Side-chain replacements in a minibinder against a Planctomycetia acyl-CoA hydrolase

Target, an acyl-CoA hydrolase from Planctomycetia, or possibly one domain of it: MSSPLTLSHRLVLPQDVNHHQTLYAGSLLKYALEAAYVTASQTVGPSANLVLRRVLNIECRRPVPLGTTVTIQGMPLYAARAYLVIGLVGEPWKTSRSVEEEAWLEGLMGFAQTDREGRPAPLPEDLVLGDPQELEVSDSMQKAWARILKRWKKLQTIR

Starting minibinder, 91 residues: NKFKLSPEEREELKEETKRMLKEYNIRYSKSVLKDLTEEFVEAAEEAVEGEDIESKEEFLRRIIEAIRRLVEELMRRMDRLFGVDRSDFNQ

Predicted complex (target, then binder):
């Protein structure tokens, strides 16, 4: 079995698009946050009490037309005692009129685990993290995950 | 002062870096951890490159100290970024 990977599917509806008939930035952010939260919640399990702390990176790399069905891959990439980072990649999509062969979305989202008073609380010790190198995916998706890892590494200022 | 790491020493330092990260409860996937530990060792080598070092033993000690500083800086940066105070976990 490959690394843990959460798939989220959305249909782009008329209320989700701008006047150019492409996915509106606000709706895109909502899709990304929902995919990230579902991924994080599945990673943590029943004890999850997660708060979004940071949108570390979000890039809409390609416009998405009205009527497109999109899939967002979510993967847990990093955990510390009380915080978790989720990577996101929007898969290439196809409609009857258009083909997009490149990933349309890349994102990094950070969540904190909290107690009832909103204070940091420990994540489970047995969390399972994903490994993008274990994915059996197209070249385009491999490159998208590699870019996400490069950005995550850069945010940690190790260079 | 042009000491260099042997392949064996490099691997040992990567394993020590993994232990330091685990001590701080910093977790990554296997392939990400591999890349990051390599980068920590490389950054530590660069950090000591211009120093006046008299022995291989001192060279290795300084590299280990440099790695620890990098791991602690990572920890502090991540805690600040997410607003987590590690003292809240002391029981």
């Amino acid at each position: 079995m490959s690394s843990p990977l959460t798939l989220s599917h959305r249909l782009v509806l008329p209320q989700d698009v701008n006047h150019h008939q492409t996915l509106y930035a606000g709706s895109l952010l909502k899709y990304a946050l929902e995919a990230a939260y579902v991924t994080a919640s599945q990673t943590v399990g029943p004890s999850a009490n997660l708060v979004l702390r940071r949108v570390l990176n979000i890039e809409c790399r390609r416009p998405v037309p009205l009527g497109t069905t999109v899939t967002i891959q979510g993967m847990p990439l990093y955990a510390a005692r009380a915080y978790l980072v989720i990577g996101l990649v929007g898969e290439p999509w196809k409609t009857s009129r258009s083909v997009e062969e490149e990933a349309w979305l890349e994102g990094l989202m950070g969540f904190a685990q909290t107690d009832r008073e909103g204070r940091p609380a420990p994540l489970p010790e047995d969390l399972v993290l994903g490994d993008p190198q274990e994915l059996e995916v197209s070249d385009s998706m491999q490159k998208a995950w590699a870019r996400i890892l490069k950005r995550w590494k850069k945010l940690q200022t190790i260079r | 002062n042009k000491f260099k790491l042997s392949p064996e020493e490099r691997e040992e330092l990567k394993e020590e870096t993994k232990r330091m990260l685990k001590e701080y409860n910093i977790r990554y996937s296997k392939s990400v951890l591999k890349d990051l530990t390599e980068e920590f060792v490389e950054a530590a080598e660069e950090a000591v490159e211009g120093e006046d070092i008299e022995s291989k033993e001192e060279f290795l000690r300084r590299i280990i100290e440099a790695i620890r500083r990098l791991v602690e800086e990572l920890m502090r940066r991540m805690d600040r970024l997410f607003g987590v105070d590690r003292s809240d976990f002391n029981q």

The site on the target includes strand residues R53, R54 and L56, the strands and loop from L77 to V85, a long loop from P120 to D131, and the C-terminal helix and tail from L149 to R159. Nothing here has been assayed, and all structures and effects on binding are model predictions. Each variant is made from the best design so far and compared with it.

The first variant is I26M+R77A, in a binder loop and helix 3 respectively. The starting design cannot be placed reliably on the target, so neither old residue has assignable contacts. The pair comes out behind in the prediction and is dropped. Its placement is also uncertain, leaving no structural explanation.

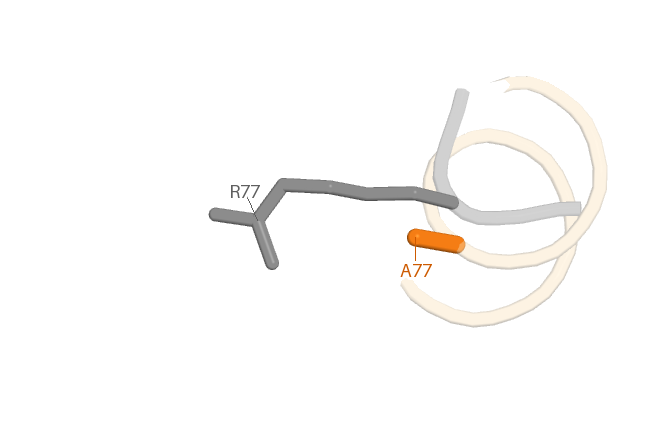
Close-up of R77A, with the old side chain gray and the new one orange; target residues, blue elsewhere, are too distant to be drawn. Here and below, any dashes link polar atoms that lie close in one sampled model; a bond that most other predictions lack is treated as absent in the text.

V32Q replaces a helix 2 valine that likewise has no defined partner. It is predicted to strengthen binding greatly and is kept. The binder now has a definite position, with Q32 hydrogen bonding to target W152 and the L77 backbone while resting against L149. A glutamine amide offers directional bonds that valine cannot, which may help settle the orientation.

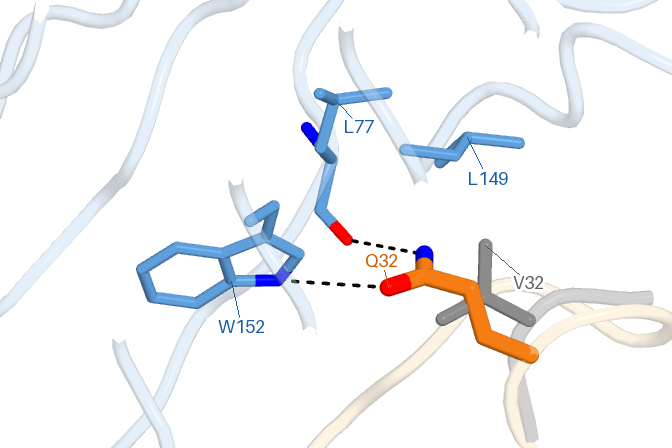
V32Q with target L77, L149 and W152.

N25H+F89Q alters two loop residues. Binder N25 shares a backbone hydrogen bond with target R81, and F89 lies against target R81, A82, Y83 and P120. The variant comes out ahead in the prediction, and both replacements carry forward. H25 leans on target R81, whereas Q89 only grazes Y83 and P120. The histidine may outweigh the lost aromatic packing, but neither replacement is tested alone.

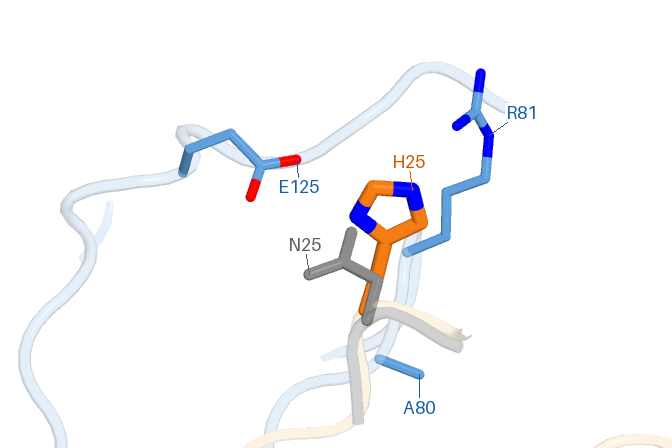
N25H with target A80, R81 and E125.

D35E lengthens a helix 2 aspartate that just reaches target Q133. It is predicted to be harmless but no help, and D35 stays. The glutamate forms a salt bridge with target K153, whose benefit may be offset by the cost of desolvating and ordering two flexible side chains.

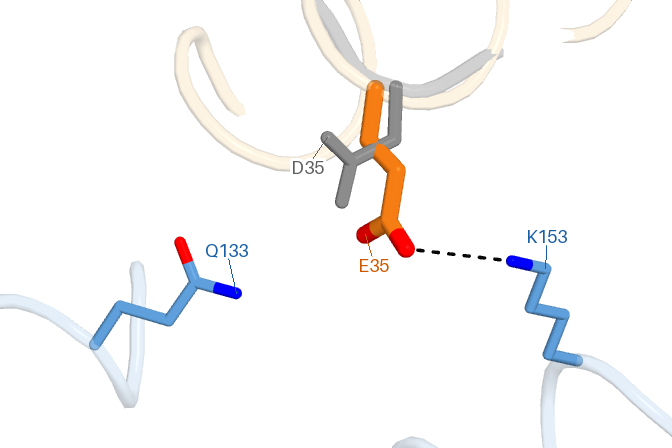
D35E with target Q133 and K153.

Q32F puts an aromatic ring where the binder's glutamine meets target L77, L149 and W152. It is predicted to destabilize the complex severely, so Q32 remains. No reliable binding arrangement survives. Since valine also gives none, this position seems to favor a polar group over a purely hydrophobic one.

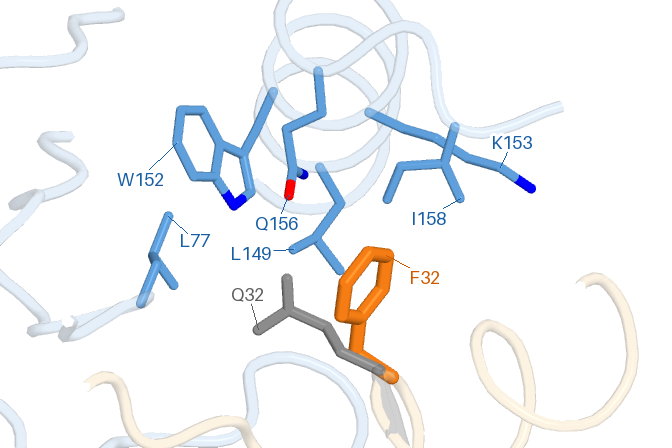
Q32F with target L77, L149, W152 and K153.

In R27L+R77M, the binder's loop residue R27 starts out pairing backbones with target A79, packing against it and bonding to the E125 backbone. Binder R77 bonds to the target L155 backbone and touches Q156. The variant is far inferior by the score and is discarded. It has no dependable placement, perhaps because neither new side chain can donate hydrogen bonds.

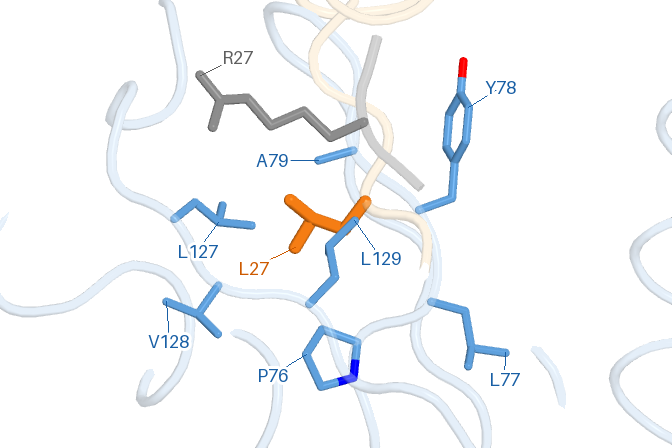
R27L with target L77, Y78, A79, L127 and L129.

M78Y changes a helix 3 methionine nestled among target Y78, W152 and Q156. It is predicted to weaken binding sharply, and methionine is retained. The binder again loses its defined position. A rigid, bulky ring probably cannot fit the space that a flexible methionine occupies.

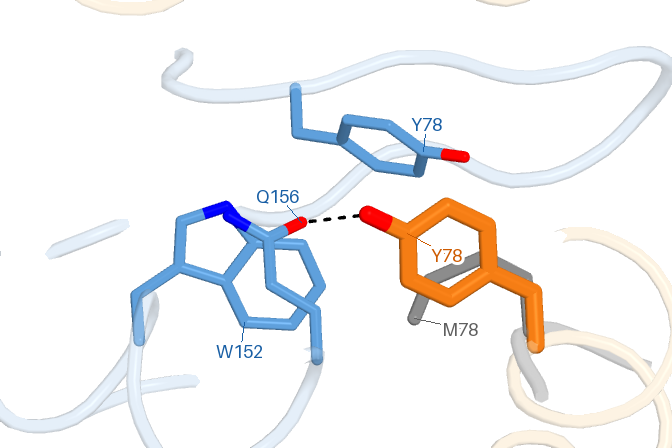
M78Y with target Y78, W152 and Q156.

L36M+Q89F replaces a helix 2 leucine with no lasting target contact and the loop glutamine that skims target Y83 and P120. The pair is predicted to be helpful and becomes the best design so far. M36 reaches target K153 and I158, while the restored F89 covers target R81, A82 and P120 to P122. Binder D35 gains a salt bridge to target K153, and E39 settles against K153 and I158. The added packing plausibly outweighs the loss of hydrogen bonds from Q32 to target W152 and from R77 to target L155, though the credit cannot be divided.

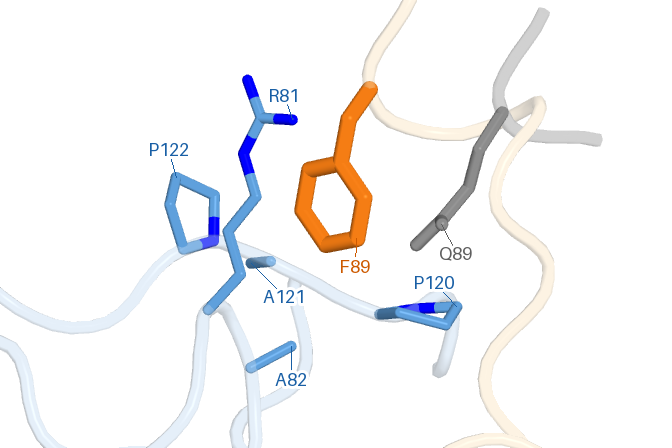
Q89F with target R81, A82, P120, A121 and P122.

E39D+E73K shortens a helix 2 glutamate that touches target I158 and forms salt bridges with K153 and R159, and reverses a helix 3 charge with no stable target partner. The prediction is essentially unchanged, and neither replacement is kept. D39 holds only the K153 bridge, K73 stays off the target, and binder A43 loses its packing against target R159. The lost contacts therefore appear dispensable.

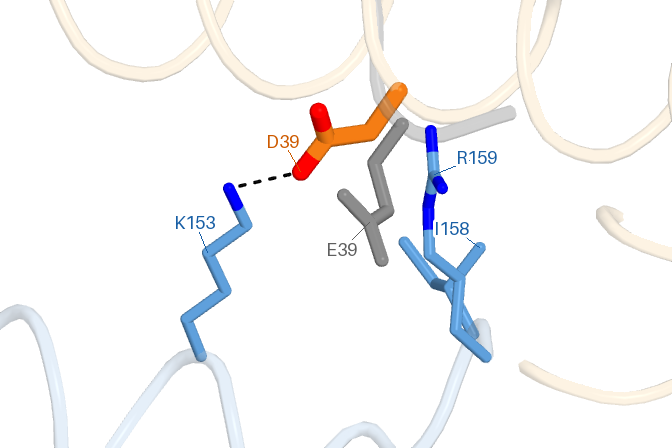
E39D with target K153, I158 and R159.

S29N+S31Y changes two serines at the entry to helix 2. S29 touches target D131, and S31 hydrogen bonds to it through both backbone and side chain. The variant comes out far behind in the prediction and is rejected. N29 bonds to the target G130 backbone and Y31 lies against Q133 and L149, but the D131 hydrogen bonds vanish, as does the target packing of binder M36. A small hydroxyl residue likely holds the aspartate at the helix start in a way tyrosine cannot.

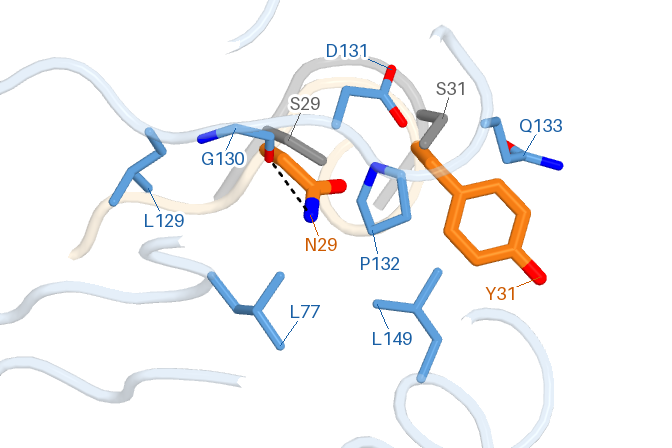
S29N+S31Y with target G130, D131, Q133 and L149.

R27I+E46K replaces the loop arginine, now bonded to the backbones of target A79, A80 and P124, and a helix 2 glutamate paired with target R159. It is predicted to be very harmful and is set aside. I27 keeps the A79 backbone bond and touches target E125 and L129, but the other two bonds and the salt bridge are gone. Binder H25 and M36 also lose their packing. Either replacement could be responsible.

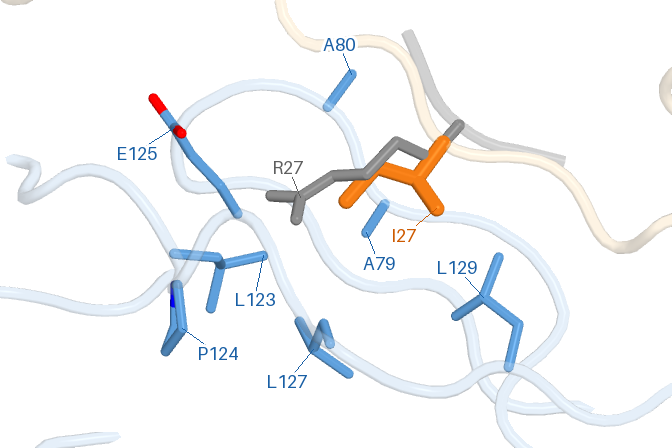
R27I with target A79, A80, P124, E125 and L129.

S29P+L74H changes the loop serine beside target D131 and a helix 3 leucine resting on target Q156. It is predicted to stabilize the complex, and both replacements are adopted. P29 spreads across target L77 and L129 to D131, while H74 hydrogen bonds to target Y78 and contacts Q156 and I158. Proline may stiffen the loop, and histidine may suit its partly polar surroundings, but their effects are not separated. The gain comes even though binder Q32 loses its bond to target L77 and E39 its packing against I158 and R159.

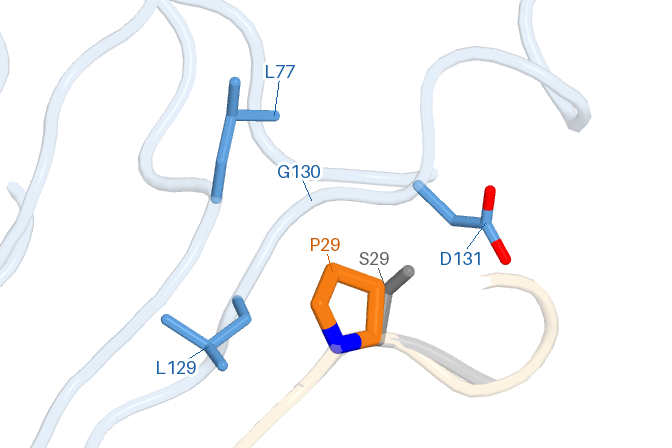
S29P with target L77, L129, G130 and D131.

R27L+F82E alters the arginine bonded to target A79, A80 and P124 together with a helix 3 phenylalanine. Binder F82 sits among target R53, R54, L56, Y83, V85 and G110, with its backbone bonded to R53. The variant is inferior by the score and is not retained. L27 preserves the A79 pairing without the A80 and P124 bonds, and E82 touches only target Y83. A carboxylate probably suits this largely nonpolar pocket poorly, although losing the arginine may also matter.

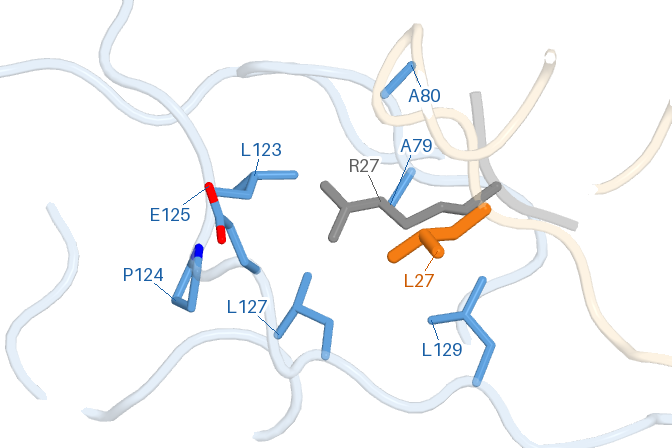
R27L with target A79, A80, P124, L127 and L129.

I26L+A43F replaces a loop isoleucine lying against target Y78 and a helix 2 alanine at the fringe of target I158 and R159. The pair is predicted to weaken binding greatly and is dropped. L26 only brushes target Y78 and A79, and F43 gains no real contact despite its size. Binder H74 loses its bond to target Y78, and Q32 leaves L149. Disturbed packing around target Y78 is one plausible cause.

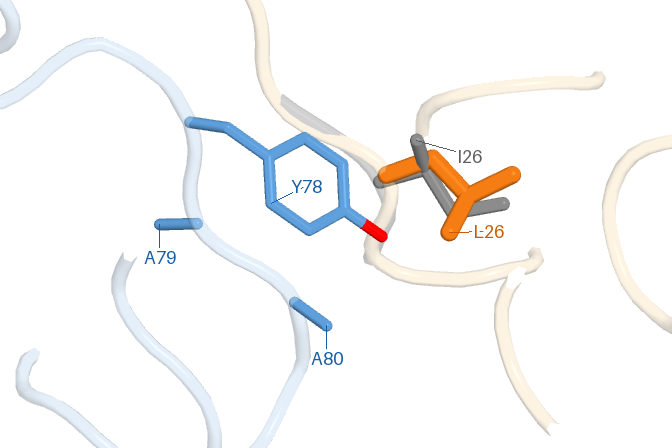
I26L with target Y78, A79 and A80.

V84E+Q91Y changes a loop valine that contacts target Y83 and P120, and the binder's last residue, which has no consistent partner. It comes out about level in the prediction and is not carried forward. E84 forms a salt bridge with target R53, Y91 remains free, and several contacts shift elsewhere. The new charge pair may roughly repay the lost packing.

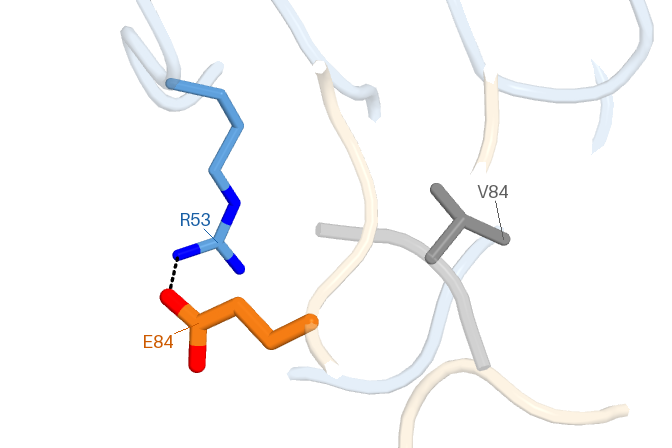
V84E with target R53.

R80G+D85R involves a helix 3 arginine and a loop aspartate that make only glancing contact with target R54 and P120, respectively. The pair is predicted to be harmless, with no gain, and is left out. G80 remains marginal and R85 finds no partner, suggesting that these side chains contribute little to the interface.

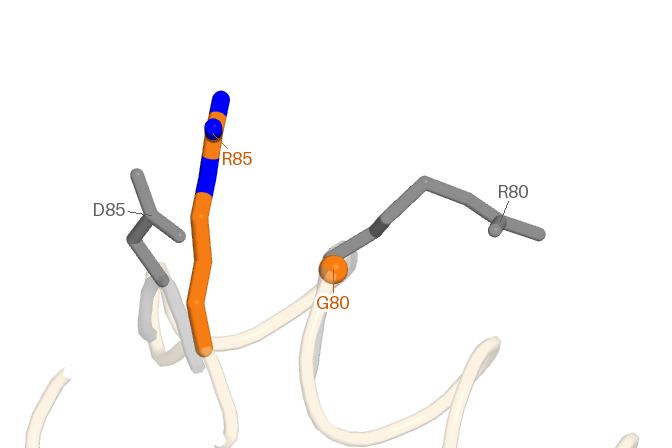
R80G+D85R, with no target residue near enough to be drawn.

L70I+F82V changes two helix 3 residues, a leucine without persistent target contact and the phenylalanine filling the pocket around target L56 and V85. It is predicted to destabilize the complex and is discarded. I70 stays off the target, while V82 reaches only target Y83 and lacks the backbone bond to R53. Valine gives up the same contacts as glutamate, which suggests that the pocket needs bulk as well as hydrophobicity.

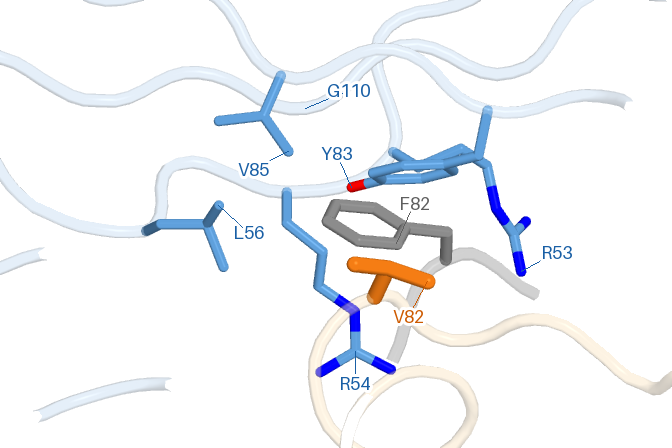
F82V with target R53, R54, L56, Y83, V85 and G110.

S31T+R77F replaces the serine bonded to target D131 and the helix 3 arginine now bonded to target Q156 and T157. The variant is about equal by the score, so the best design so far stands. T31 preserves both D131 bonds, consistent with a preference for a small hydroxyl residue. F77 scarcely meets the target, implying that the arginine's bonds are not essential here.

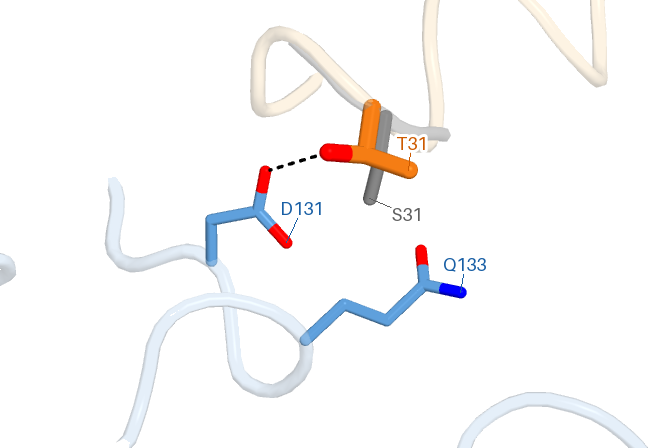
S31T with target D131 and Q133.

The best design overall is N25H+S29P+V32Q+L36M+L74H, with F89 restored to its starting identity. It comes out far ahead of the start in the prediction and has a confidently modelled interface.

Final sequence: NKFKLSPEEREELKEETKRMLKEYHIRYPKSQLKDMTEEFVEAAEEAVEGEDIESKEEFLRRIIEAIRRLVEEHMRRMDRLFGVDRSDFNQ

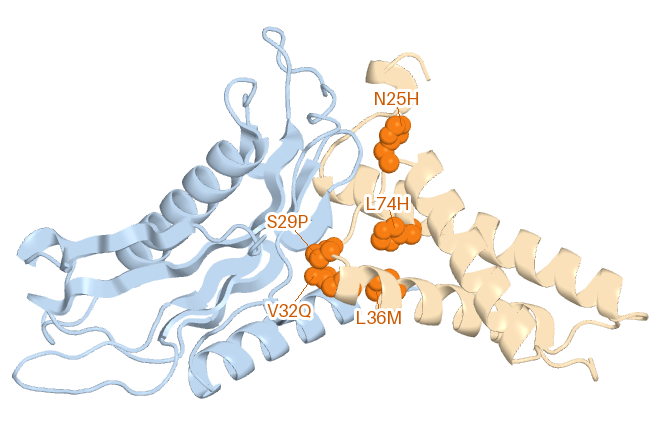
The whole final complex, with the target pale blue, the binder pale orange and side chains that differ from the start as orange spheres.

Against this target, the predictions favor glutamine at binder position 32, near target L149. It is the only replacement shown to help on its own, although its initial hydrogen bonds do not persist. They also favor flexible methionine over tyrosine at binder position 78. The remaining preferences are inferred from paired replacements. In the loop before helix 2, these are histidine at 25 against target R81, isoleucine at 26 against Y78, arginine at 27 for bonds to the target backbone, and proline at 29. Serine or threonine at 31 holds target D131, methionine at 36 covers K153 and I158, and histidine at 74 bonds to Y78. Phenylalanine at 82 fills the pocket on the target's strands, and another at 89 covers the P120 loop, with less certain benefit.

The predictions disfavor valine or phenylalanine at binder position 32 and tyrosine at 78, along with variants carrying tyrosine at 31, aliphatic residues at 27, a small or acidic residue at 82, or I26L+A43F. Reversing the charge at 46, opposite target R159, is also suspect. Adding peripheral salt bridges brings no predicted advantage, so the favored binder relies on closely fitted packing and well-placed hydrogen bonds.